Scientist: The target is a DNA-binding MarR family transcriptional regulator from Hyphomicrobiales.

Target sequence: MTSVPPERTISFLLTDLARLARRHFADGLADAGLGLTLGEARTLAIARRLPDRRQTALAEYLGVEPMTLVGFLDRLEAAGLVERVPDPCDRRAKLVRPTEKAAPAIRVFDEVVARIRETAFAGFCDEDIERTFTLLQALRVNLGAEAPEAGADVNQGSK

Starting minibinder: SEKSFKEKVREQKEELEEVLKKATTEEGKKYKKEVEEFLKSVDSKSDEELFNEYNQLLNKFEKSADPEVQKMLQALLQI

Computed backbone of the complex, before any changes:
């Protein structure tokens, strides 16, 4: 064997796990009959977690261009799931918040995320689950992310 | 795994082609061409090259709000 197979690299594993998690999320949305695209659902989920934030801030959290976010928000607003209101501190900016109509969709999101966790960790004991989270957080810190809040010290493993 | 990445792409090819037929917007037609090029290259590239191109497509398609592109993304995720 003259090279490492792709599925044995860290980059492949992280990329593929992220893809598989996104697929499970998309499948769960389809099964629930929500009629939302993946991008719309992600946008609604973030707007719920970060209510009353400017569109530019939500775009940064989602990792998309502002015009892409406007497209998602237009569809969500047309479905009655979000509203955009003027920022009292800057009339040119809009704040985004979910409506009461969004509550059933948000419950579906929470259930789907819970099922993804259950599927991903099937057969793991609690100790291994906790170790997995600890190791993944350590990788994030080593790659330049900020350490977790609440003063937890993450033991820096060598690269 | 038991199936190579090429086999996974081939299994999804018909579903992808059905989604691509529905492209009507300018953005949808642009992204359709990218998926078509990806599908044409399956037999000429290594699994590693194909997987890298696939992930580049996913990243690019996630950044479009066009519903046709989002449908293509959802079909690509099934690979």
């Amino acid at each position: 064997m003259t090279s490492v197979p792709p599925e044995r690299t860290i980059s492949f594993l992280l990329t593929d796990l992220a893809r598989l998690a996104r697929r499970h999320f998309a499948d769960g949305l389809a099964d629930a009959g929500l009629g939302l695209t993946l991008g719309e659902a992600r946008t609604l989920a973030i707007a719920r977690r970060l209510p009353d934030r400017r569109q530019t801030a939500l775009a940064e959290y989602l990792g998309v261009e502002p015009m892409t976010l406007v497209g998602f928000l237009d569809r969500l607003e047309a479905a009655g799931l979000v509203e955009r209101v003027p920022d009292p501190c800057d009339r040119r900016a809009k704040l985004v918040r979910p409506t009461e109509k969004a509550a059933p969709a948000i419950r579906v999101f929470d259930e789907v995320v819970a099922r993804i966790r259950e599927t991903a960790f099937a057969g793991f004991c609690d100790e291994d689950i906790e170790r997995t989270f600890t190791l993944l957080q350590a990788l994030r810190v080593n790659l330049g992310a900020e350490a977790p809040e609440a003063g937890a010290d993450v033991n820096q493993g060598s690269k | 795994s038991e199936k190579s990445f090429k086999e996974k792409v081939r299994e999804q090819k018909e579903e992808l082609e059905e989604v691509l037929k529905k492209a009507t917007t300018e953005e949808g037609k642009k992204y359709k061409k990218e998926v078509e090029e990806f599908l044409k290259s399956v037999d000429s590239k290594s699994d590693e090259e194909l997987f890298n191109e696939y992930n580049q497509l996913l990243n690019k398609f996630e950044k479009s709000a066009d519903p046709e592109v989002q449908k293509m993304l959802q079909a690509l995720l099934q690979i």

Colleague: All structures and binding effects here are computed, not measured in a laboratory.

Scientist: The first round changes the binder's Glu48 to Lys, Phe51 to Val and Ala65 to Asp. Glu48 has no steady contact, Phe51 rests on target Phe12 and Asp16, and Ala65 meets target Thr68, Gly71, Phe72 and Arg75. Tell me what this does to affinity.

Colleague: It lowers predicted affinity sharply, leaving no reliable bound arrangement. Losing an aromatic ring or putting charge beside target Phe72 could be costly, but the replacements can't be judged separately.

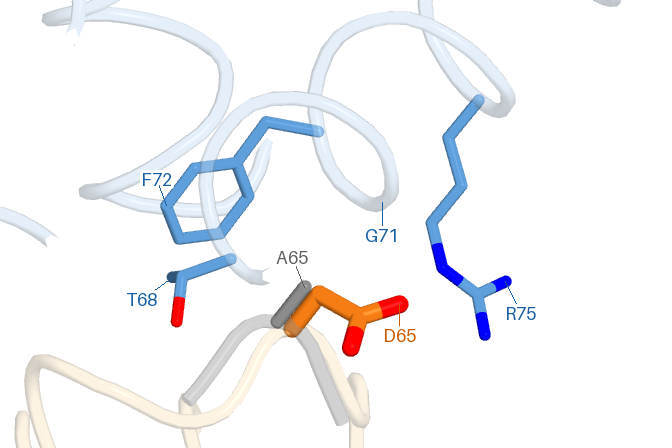
Ala65 to Asp near target Thr68, Gly71, Phe72 and Arg75, with the old side chain gray, the new one orange and target residues blue. Dashes in these pictures mark polar contacts in a single prediction; the discussion ignores those that don't recur across predictions.

Scientist: Binder Ser1 has no lasting target contact. Does Ser1 to Ala retain, exceed or fall short of the starting design's binding?

Colleague: It retains it, in the prediction. Alanine makes no steady contact either, so this tip seems uninvolved. The starting design remains the baseline, our best so far.

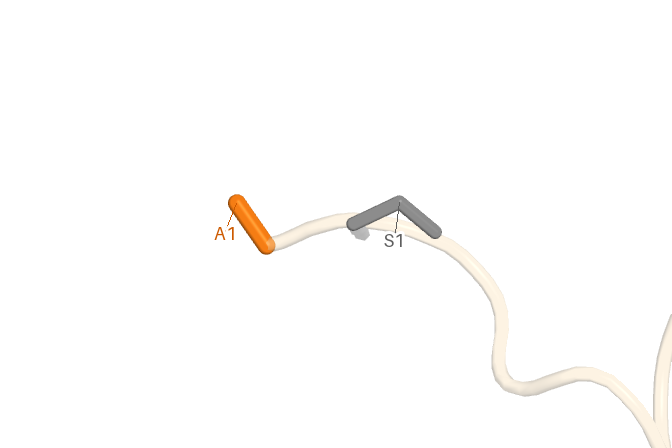
Ser1 to Ala, with the old binder overlaid on the new pose and no target residue nearby.

Scientist: Binder Gln70 lies against target Thr37 and Phe72 and hydrogen-bonds to the Gly39 backbone. If we swap Gln70 to Phe, does the binder hold on differently?

Colleague: Yes, it is predicted to lose hold badly, with no dependable placement. Phenylalanine can't make that hydrogen bond, and its ring may be too bulky here.

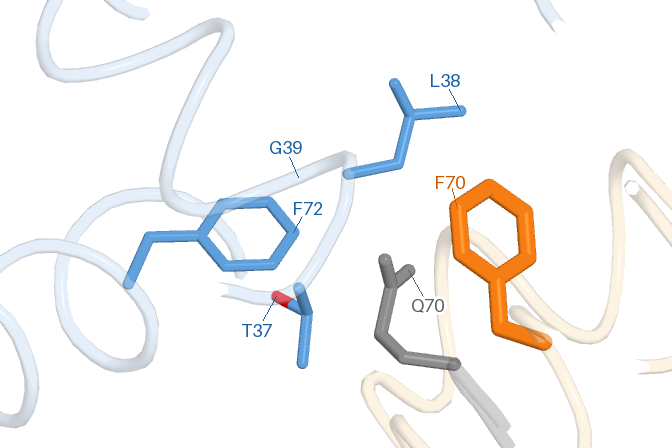
Gln70 to Phe, overlaid on the baseline pose, near target Thr37, Leu38, Gly39 and Phe72.

Scientist: Pro67, in the binder's fourth helix, leans on target Arg75. Should I prioritize Pro67 to Arg?

Colleague: Yes, predicted binding rises, and this becomes the baseline. The arginine still touches target Arg75, but also meets Thr37, hydrogen-bonds to the Gly35 backbone and forms a salt bridge with Glu40. Those gains apparently outweigh having a like charge near Arg75.

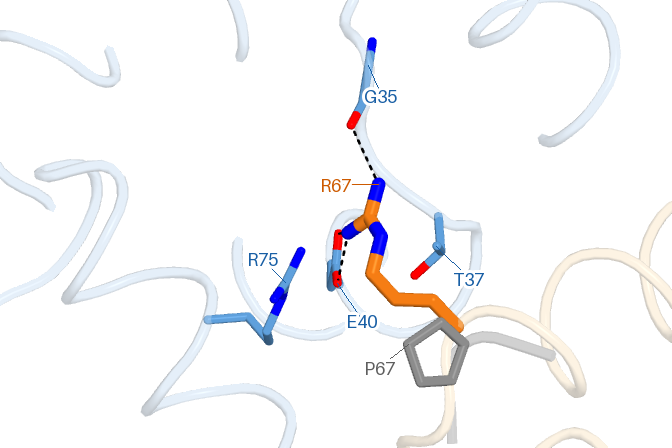
Pro67 to Arg among target Gly35, Thr37, Glu40 and Arg75.

Scientist: Given those contacts, say what Arg67 to Gln does to the interaction.

Colleague: It loosens the modelled interaction. Glutamine keeps only the contact with target Arg75. Being shorter and neutral, it probably can't substitute at Gly35 and Glu40. Arg67 stays.

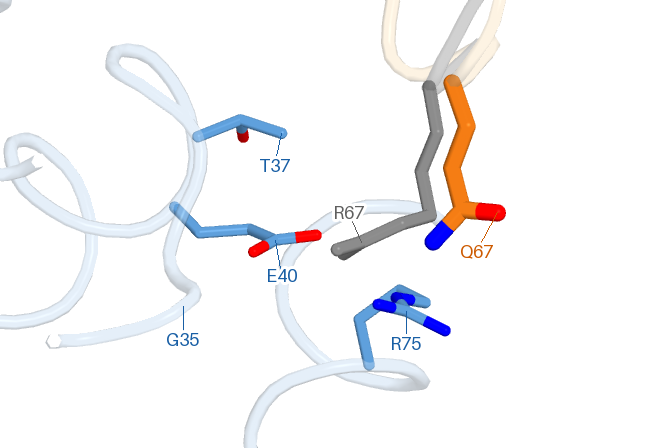
Arg67 to Gln among target Gly35, Thr37, Glu40 and Arg75.

Scientist: Next come Phe51 to Lys, Leu58 to Tyr and Leu77 to Trp. On the target, Phe51 touches Phe12 and Asp16, Leu58 touches Arg19, and Leu77 touches Arg22 and Arg23. What happens to affinity?

Colleague: Predicted affinity drops steeply, and no credible complex emerges. The larger rings may crowd the target's helix, or lysine may suit Phe12 poorly; this round can't tell us which. The baseline stands.

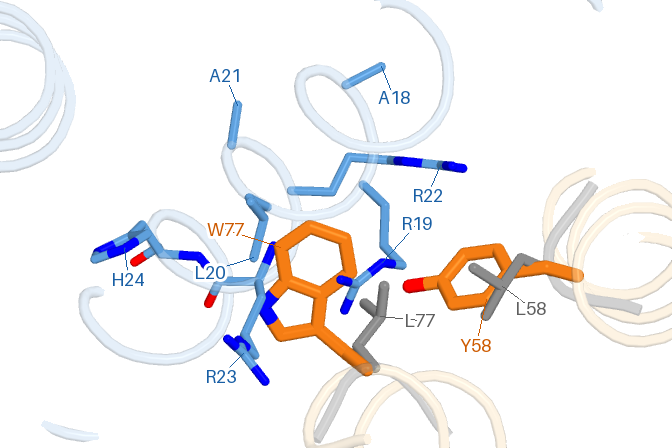
Leu77 to Trp and Leu58 to Tyr, overlaid on the baseline pose, beside target Ala18 through His24.

Scientist: Binder Arg67 pairs with target Glu40 but sits near Arg75. Does Arg67 to Glu match, exceed or fall short of the baseline?

Colleague: It falls short in the prediction. Glutamate only grazes target Thr37. It gains no salt bridge with Arg75 and gives up the bonds to Glu40 and Gly35, which likely explains the loss.

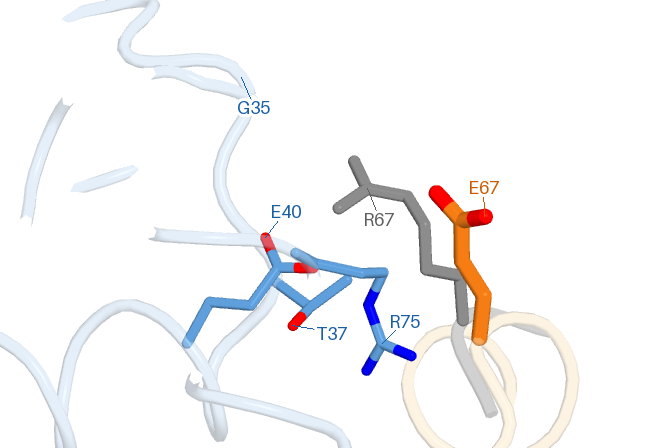
Arg67 to Glu near target Gly35, Thr37, Glu40 and Arg75.

Scientist: And if we swap Arg67 to Ala, at that same target patch, is the hold any different?

Colleague: Yes, the predicted hold is far weaker. Alanine merely brushes target Arg75. It fares worse than even glutamate, suggesting that side-chain length matters as well as charge. We keep arginine.

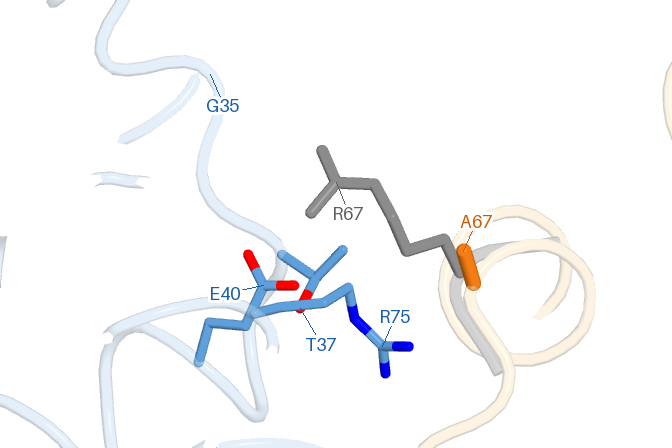
Arg67 to Ala near target Gly35, Thr37, Glu40 and Arg75.

Scientist: Consider Glu48 to Asp, Glu62 to Gln and Ala65 to Glu. Glu48 has no steady partner, Glu62 forms a salt bridge with target Arg22, and Ala65 lies on target Thr68, Gly71 and Phe72. Should I prioritize this?

Colleague: No, predicted binding falls. Asp48 skims target Pro6, and Gln62 trades the salt bridge for a hydrogen bond. Glu65 keeps alanine's contacts and adds a salt bridge and backbone hydrogen bond to target Arg75. A new ion pair evidently doesn't guarantee a net gain, though no single replacement can be blamed.

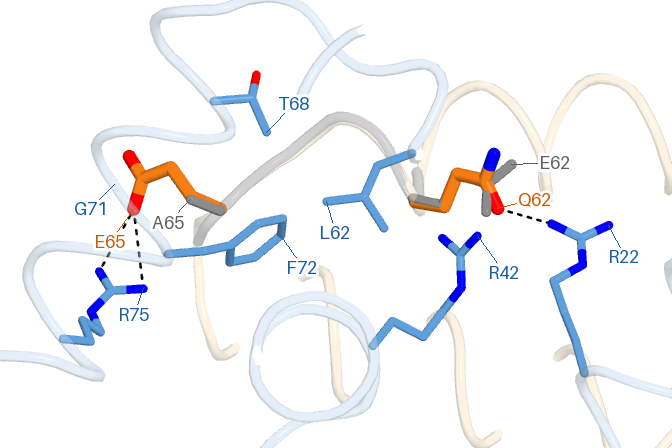
Ala65 to Glu and Glu62 to Gln, with target Arg22, Thr68, Gly71, Phe72 and Arg75 among the neighbors.

Scientist: Binder Leu77 sits against target Arg22 and Arg23. Say what Leu77 to Trp does by itself.

Colleague: It greatly loosens the computed interaction. Tryptophan keeps both contacts and reaches target Ala26 and Leu38, but binder Leu73 loses touch with Leu38. The big ring may disturb the neighboring fit. Leucine stays.

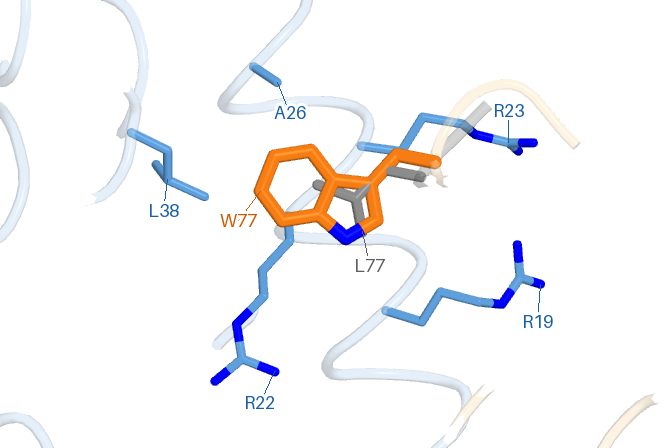
Leu77 to Trp beside target Arg19, Arg22, Arg23, Ala26 and Leu38.

Scientist: Now take Phe51 to Trp, Lys63 to Gln and Ala65 to Ser. On the target, Phe51 meets Phe12 and Asp16, and Ala65 meets Thr68, Gly71 and Phe72. Lys63 touches Val64 and bonds to Thr68 through its own backbone. Tell me the effect on affinity.

Colleague: Predicted affinity rises, and the trio joins Arg67 in the baseline. Trp51 extends its coverage to target Thr15 and Arg19. Gln63 keeps lysine's contacts and adds hydrogen bonds to the target's backbone at Gly63 and Glu65. Ser65 touches just Gly71 and Phe72, while binder Asn55 and Leu73 lose their contacts with target Thr15 and Leu38. The broader ring and added bonds plausibly help, but the credit belongs to the set.

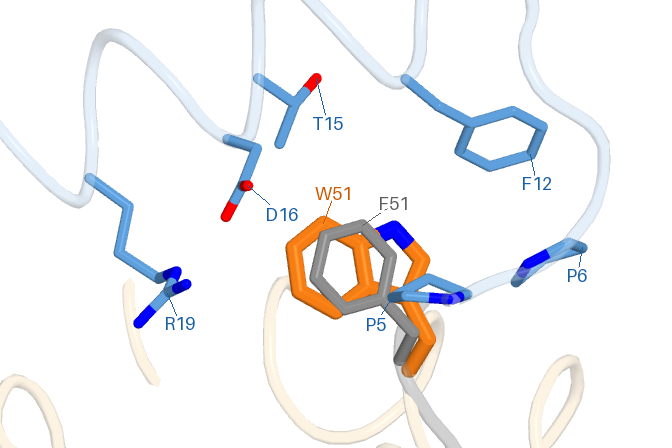
Phe51 to Trp near target Phe12, Thr15, Asp16 and Arg19.

Scientist: What about Glu62 to Met, Arg67 to Asn and Leu77 to Phe? Glu62 pairs with target Arg22, Arg67 spans target Gly35, Thr37, Glu40 and Arg75, and Leu77 touches target Arg22 and Arg23. How does binding compare with the new baseline?

Colleague: It is predicted to fall far short. Met62 only rests on Arg22, and Asn67 contacts and hydrogen-bonds to Arg75 alone. Phe77 reaches target Leu38, while binder Gln74 loses its hydrogen bond there. The vanished salt bridges are likely contributors.

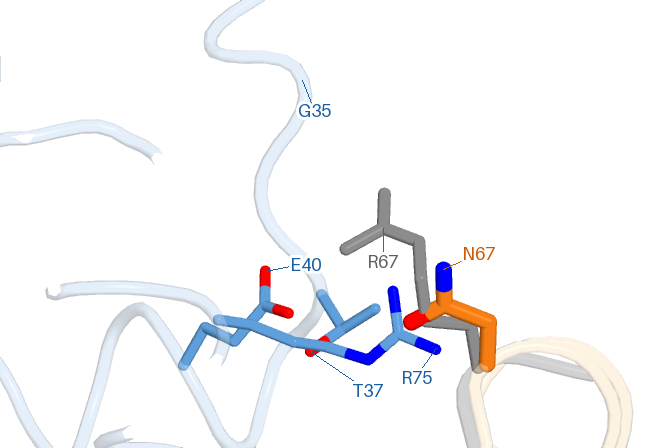
Arg67 to Asn beside target Gly35, Thr37, Glu40 and Arg75.

Scientist: Suppose we swap Leu58 to Tyr, Glu62 to Lys and Arg67 to Leu, where the current residues engage target Arg19, Arg22 and the Glu40 patch respectively. Does the hold change?

Colleague: Yes, it weakens drastically in the model, with no trustworthy docking. Lysine would bring positive charge to Arg22, and leucine can't pair with Glu40. Either could hurt, and tyrosine's share is unknown.

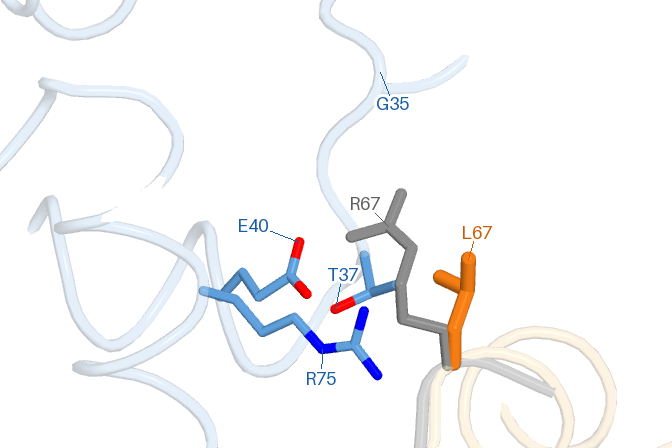
Arg67 to Leu, overlaid on the baseline pose, near target Gly35, Thr37, Glu40 and Arg75.

Scientist: Should I prioritize Leu58 to Gln, Gln63 to Leu and Gln74 to Trp? Leu58 touches target Arg19, Gln63 bonds to the target's Gly63 and Glu65 backbone, and Gln74 touches target Leu38 and bonds to its backbone.

Colleague: No, expected binding falls a long way. Gln58 still meets Arg19. Leu63 keeps target Val64 and Thr68 but loses the side-chain hydrogen bonds, and Trp74 leaves Leu38 for target Ala26 and Ala30. Nonpolar contact seems a poor trade for those bonds, though the effects are entangled.

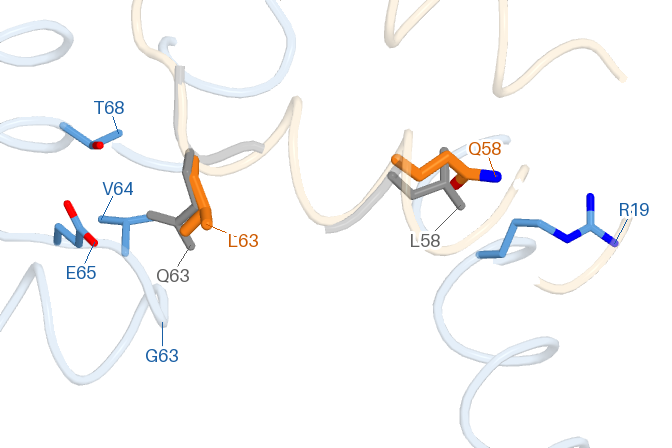
Gln63 to Leu and Leu58 to Gln near target Arg19, Gly63, Val64, Glu65 and Thr68.

Scientist: Take Trp51 to Tyr, Gln63 to Val and Gln78 to Glu. On the target, Trp51 covers Phe12, Thr15, Asp16 and Arg19, Gln63 bonds to the Gly63 loop, and Gln78 hydrogen-bonds with Arg23 and Asp27. Say what these do to the interaction.

Colleague: They loosen it considerably, by prediction. Tyr51 touches Phe12 and hydrogen-bonds to Asp16 but covers less. Val63 can't form glutamine's side-chain bonds, and Glu78 puts negative charge beside Asp27. Each might contribute, and none is carried forward.

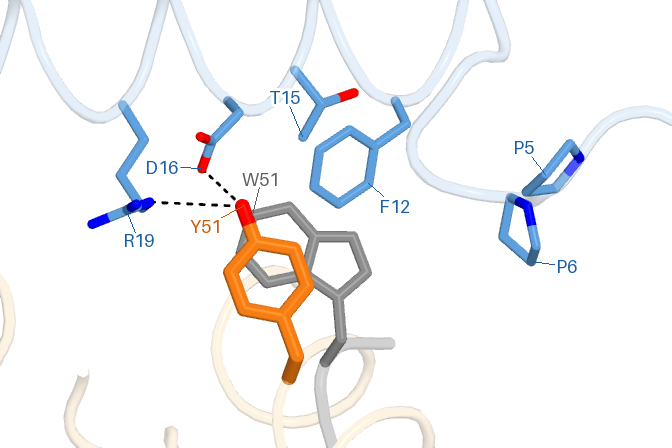
Trp51 to Tyr near target Phe12, Thr15, Asp16 and Arg19.

Scientist: With binder Gln78 contacting target Arg23 and Asp27, tell me what Gln78 to His does to affinity.

Colleague: It leaves predicted affinity about unchanged. Histidine loses Arg23 but keeps a hydrogen bond to Asp27, which may be enough. The baseline keeps glutamine.

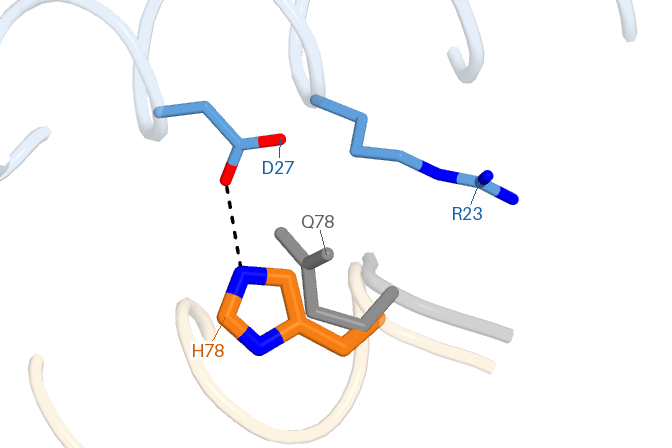
Gln78 to His beside target Arg23 and Asp27.

Scientist: Binder Glu2 has no stable target contact. Does Glu2 to Ala retain, exceed or fall short of baseline binding?

Colleague: It retains it in the model. Alanine finds no steady partner either, so this end of the chain again looks unimportant. Glu2 stays.

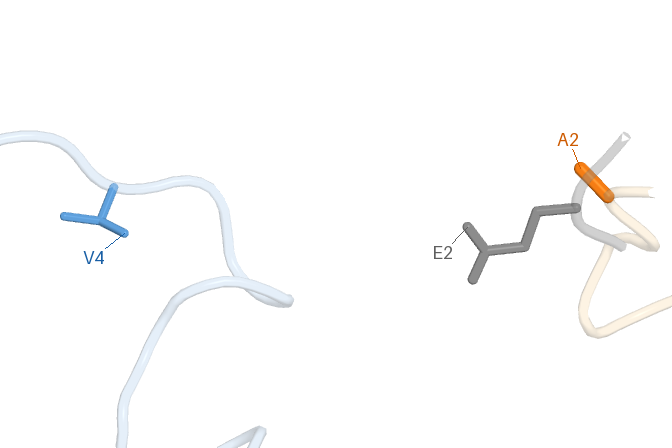
Glu2 to Ala near target Val4.

Scientist: Try Leu58 to Arg, Ser64 to Gly and Gln70 to His. On the target, Leu58 meets Arg19, Ser64 grazes Thr68 and Phe72, and Gln70 engages Thr37, Gly39 and Phe72. Does the binder hold on differently?

Colleague: Yes, the predicted hold is much poorer, and its placement becomes uncertain. Arginine could repel Arg19, glycine could slacken the binder's loop, and histidine might miss the Gly39 bond. Those remain guesses.

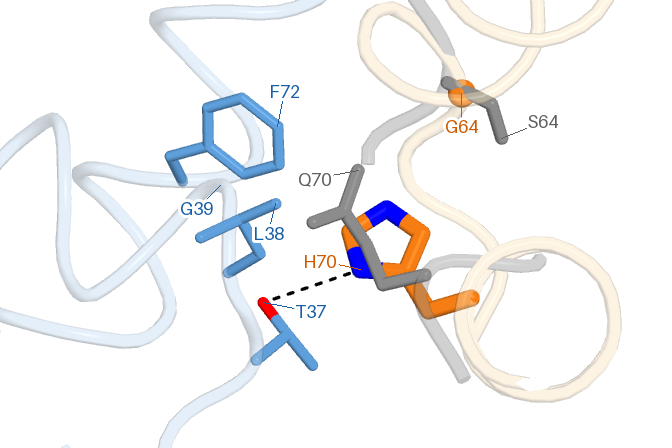
Gln70 to His and Ser64 to Gly near target Thr37, Leu38, Gly39 and Phe72.

Scientist: Binder Gln63 contacts target Gly63, Val64, Glu65 and Thr68. Should I prioritize Gln63 to Asn?

Colleague: There's no particular reason to; predicted binding is about the same. The shorter amide loses target Gly63, keeps the rest and adds a hydrogen bond to Thr68, which may compensate. Glutamine stays.

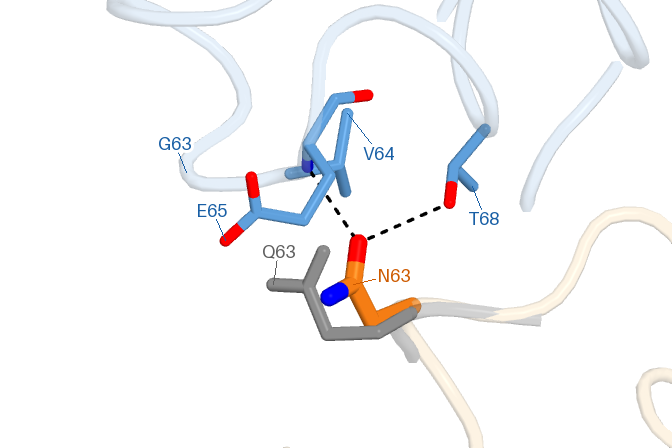
Gln63 to Asn beside target Gly63, Val64, Glu65 and Thr68.

Scientist: Which design comes out best overall?

Colleague: The one carrying Phe51 to Trp, Lys63 to Gln, Ala65 to Ser and Pro67 to Arg. It is predicted to bind far better than the start, with a confidently modelled interface.

Final sequence: SEKSFKEKVREQKEELEEVLKKATTEEGKKYKKEVEEFLKSVDSKSDEELWNEYNQLLNKFEQSSDREVQKMLQALLQI

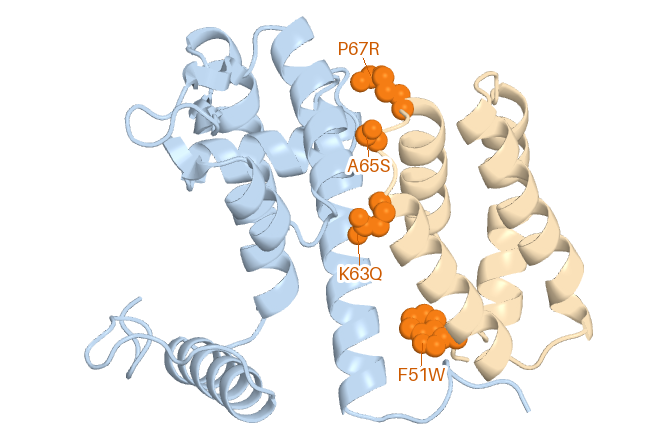
The final complex, with the target pale blue, the binder pale orange and side chains that differ from the start as orange spheres.

Scientist: So what does this target want from a binder?

Colleague: The predictions most clearly favor arginine at binder position 67, long and positive enough to engage target Gly35 and Glu40. They also favor Gln70 by target Gly39, an amide at 63 for the target's Glu65 backbone, and a neutral hydrogen-bond donor at 78 for target Asp27. Leu77 suits target Arg22 and Arg23, while binder Tyr54, never varied, and Leu58 rest on target Arg19.

The evidence from combined replacements is less certain, but points to a broad aromatic at 51 over target Phe12, an acid at 62 for target Arg22, a small residue at 65, and Gln74 for target Leu38.

Avoid phenylalanine at 70, tryptophan at 77, and short, neutral or acidic replacements for Arg67. Be wary of exchanging hydrogen bonds to the target's backbone for nonpolar bulk. Alanine at either of the binder's first two positions makes little predicted difference.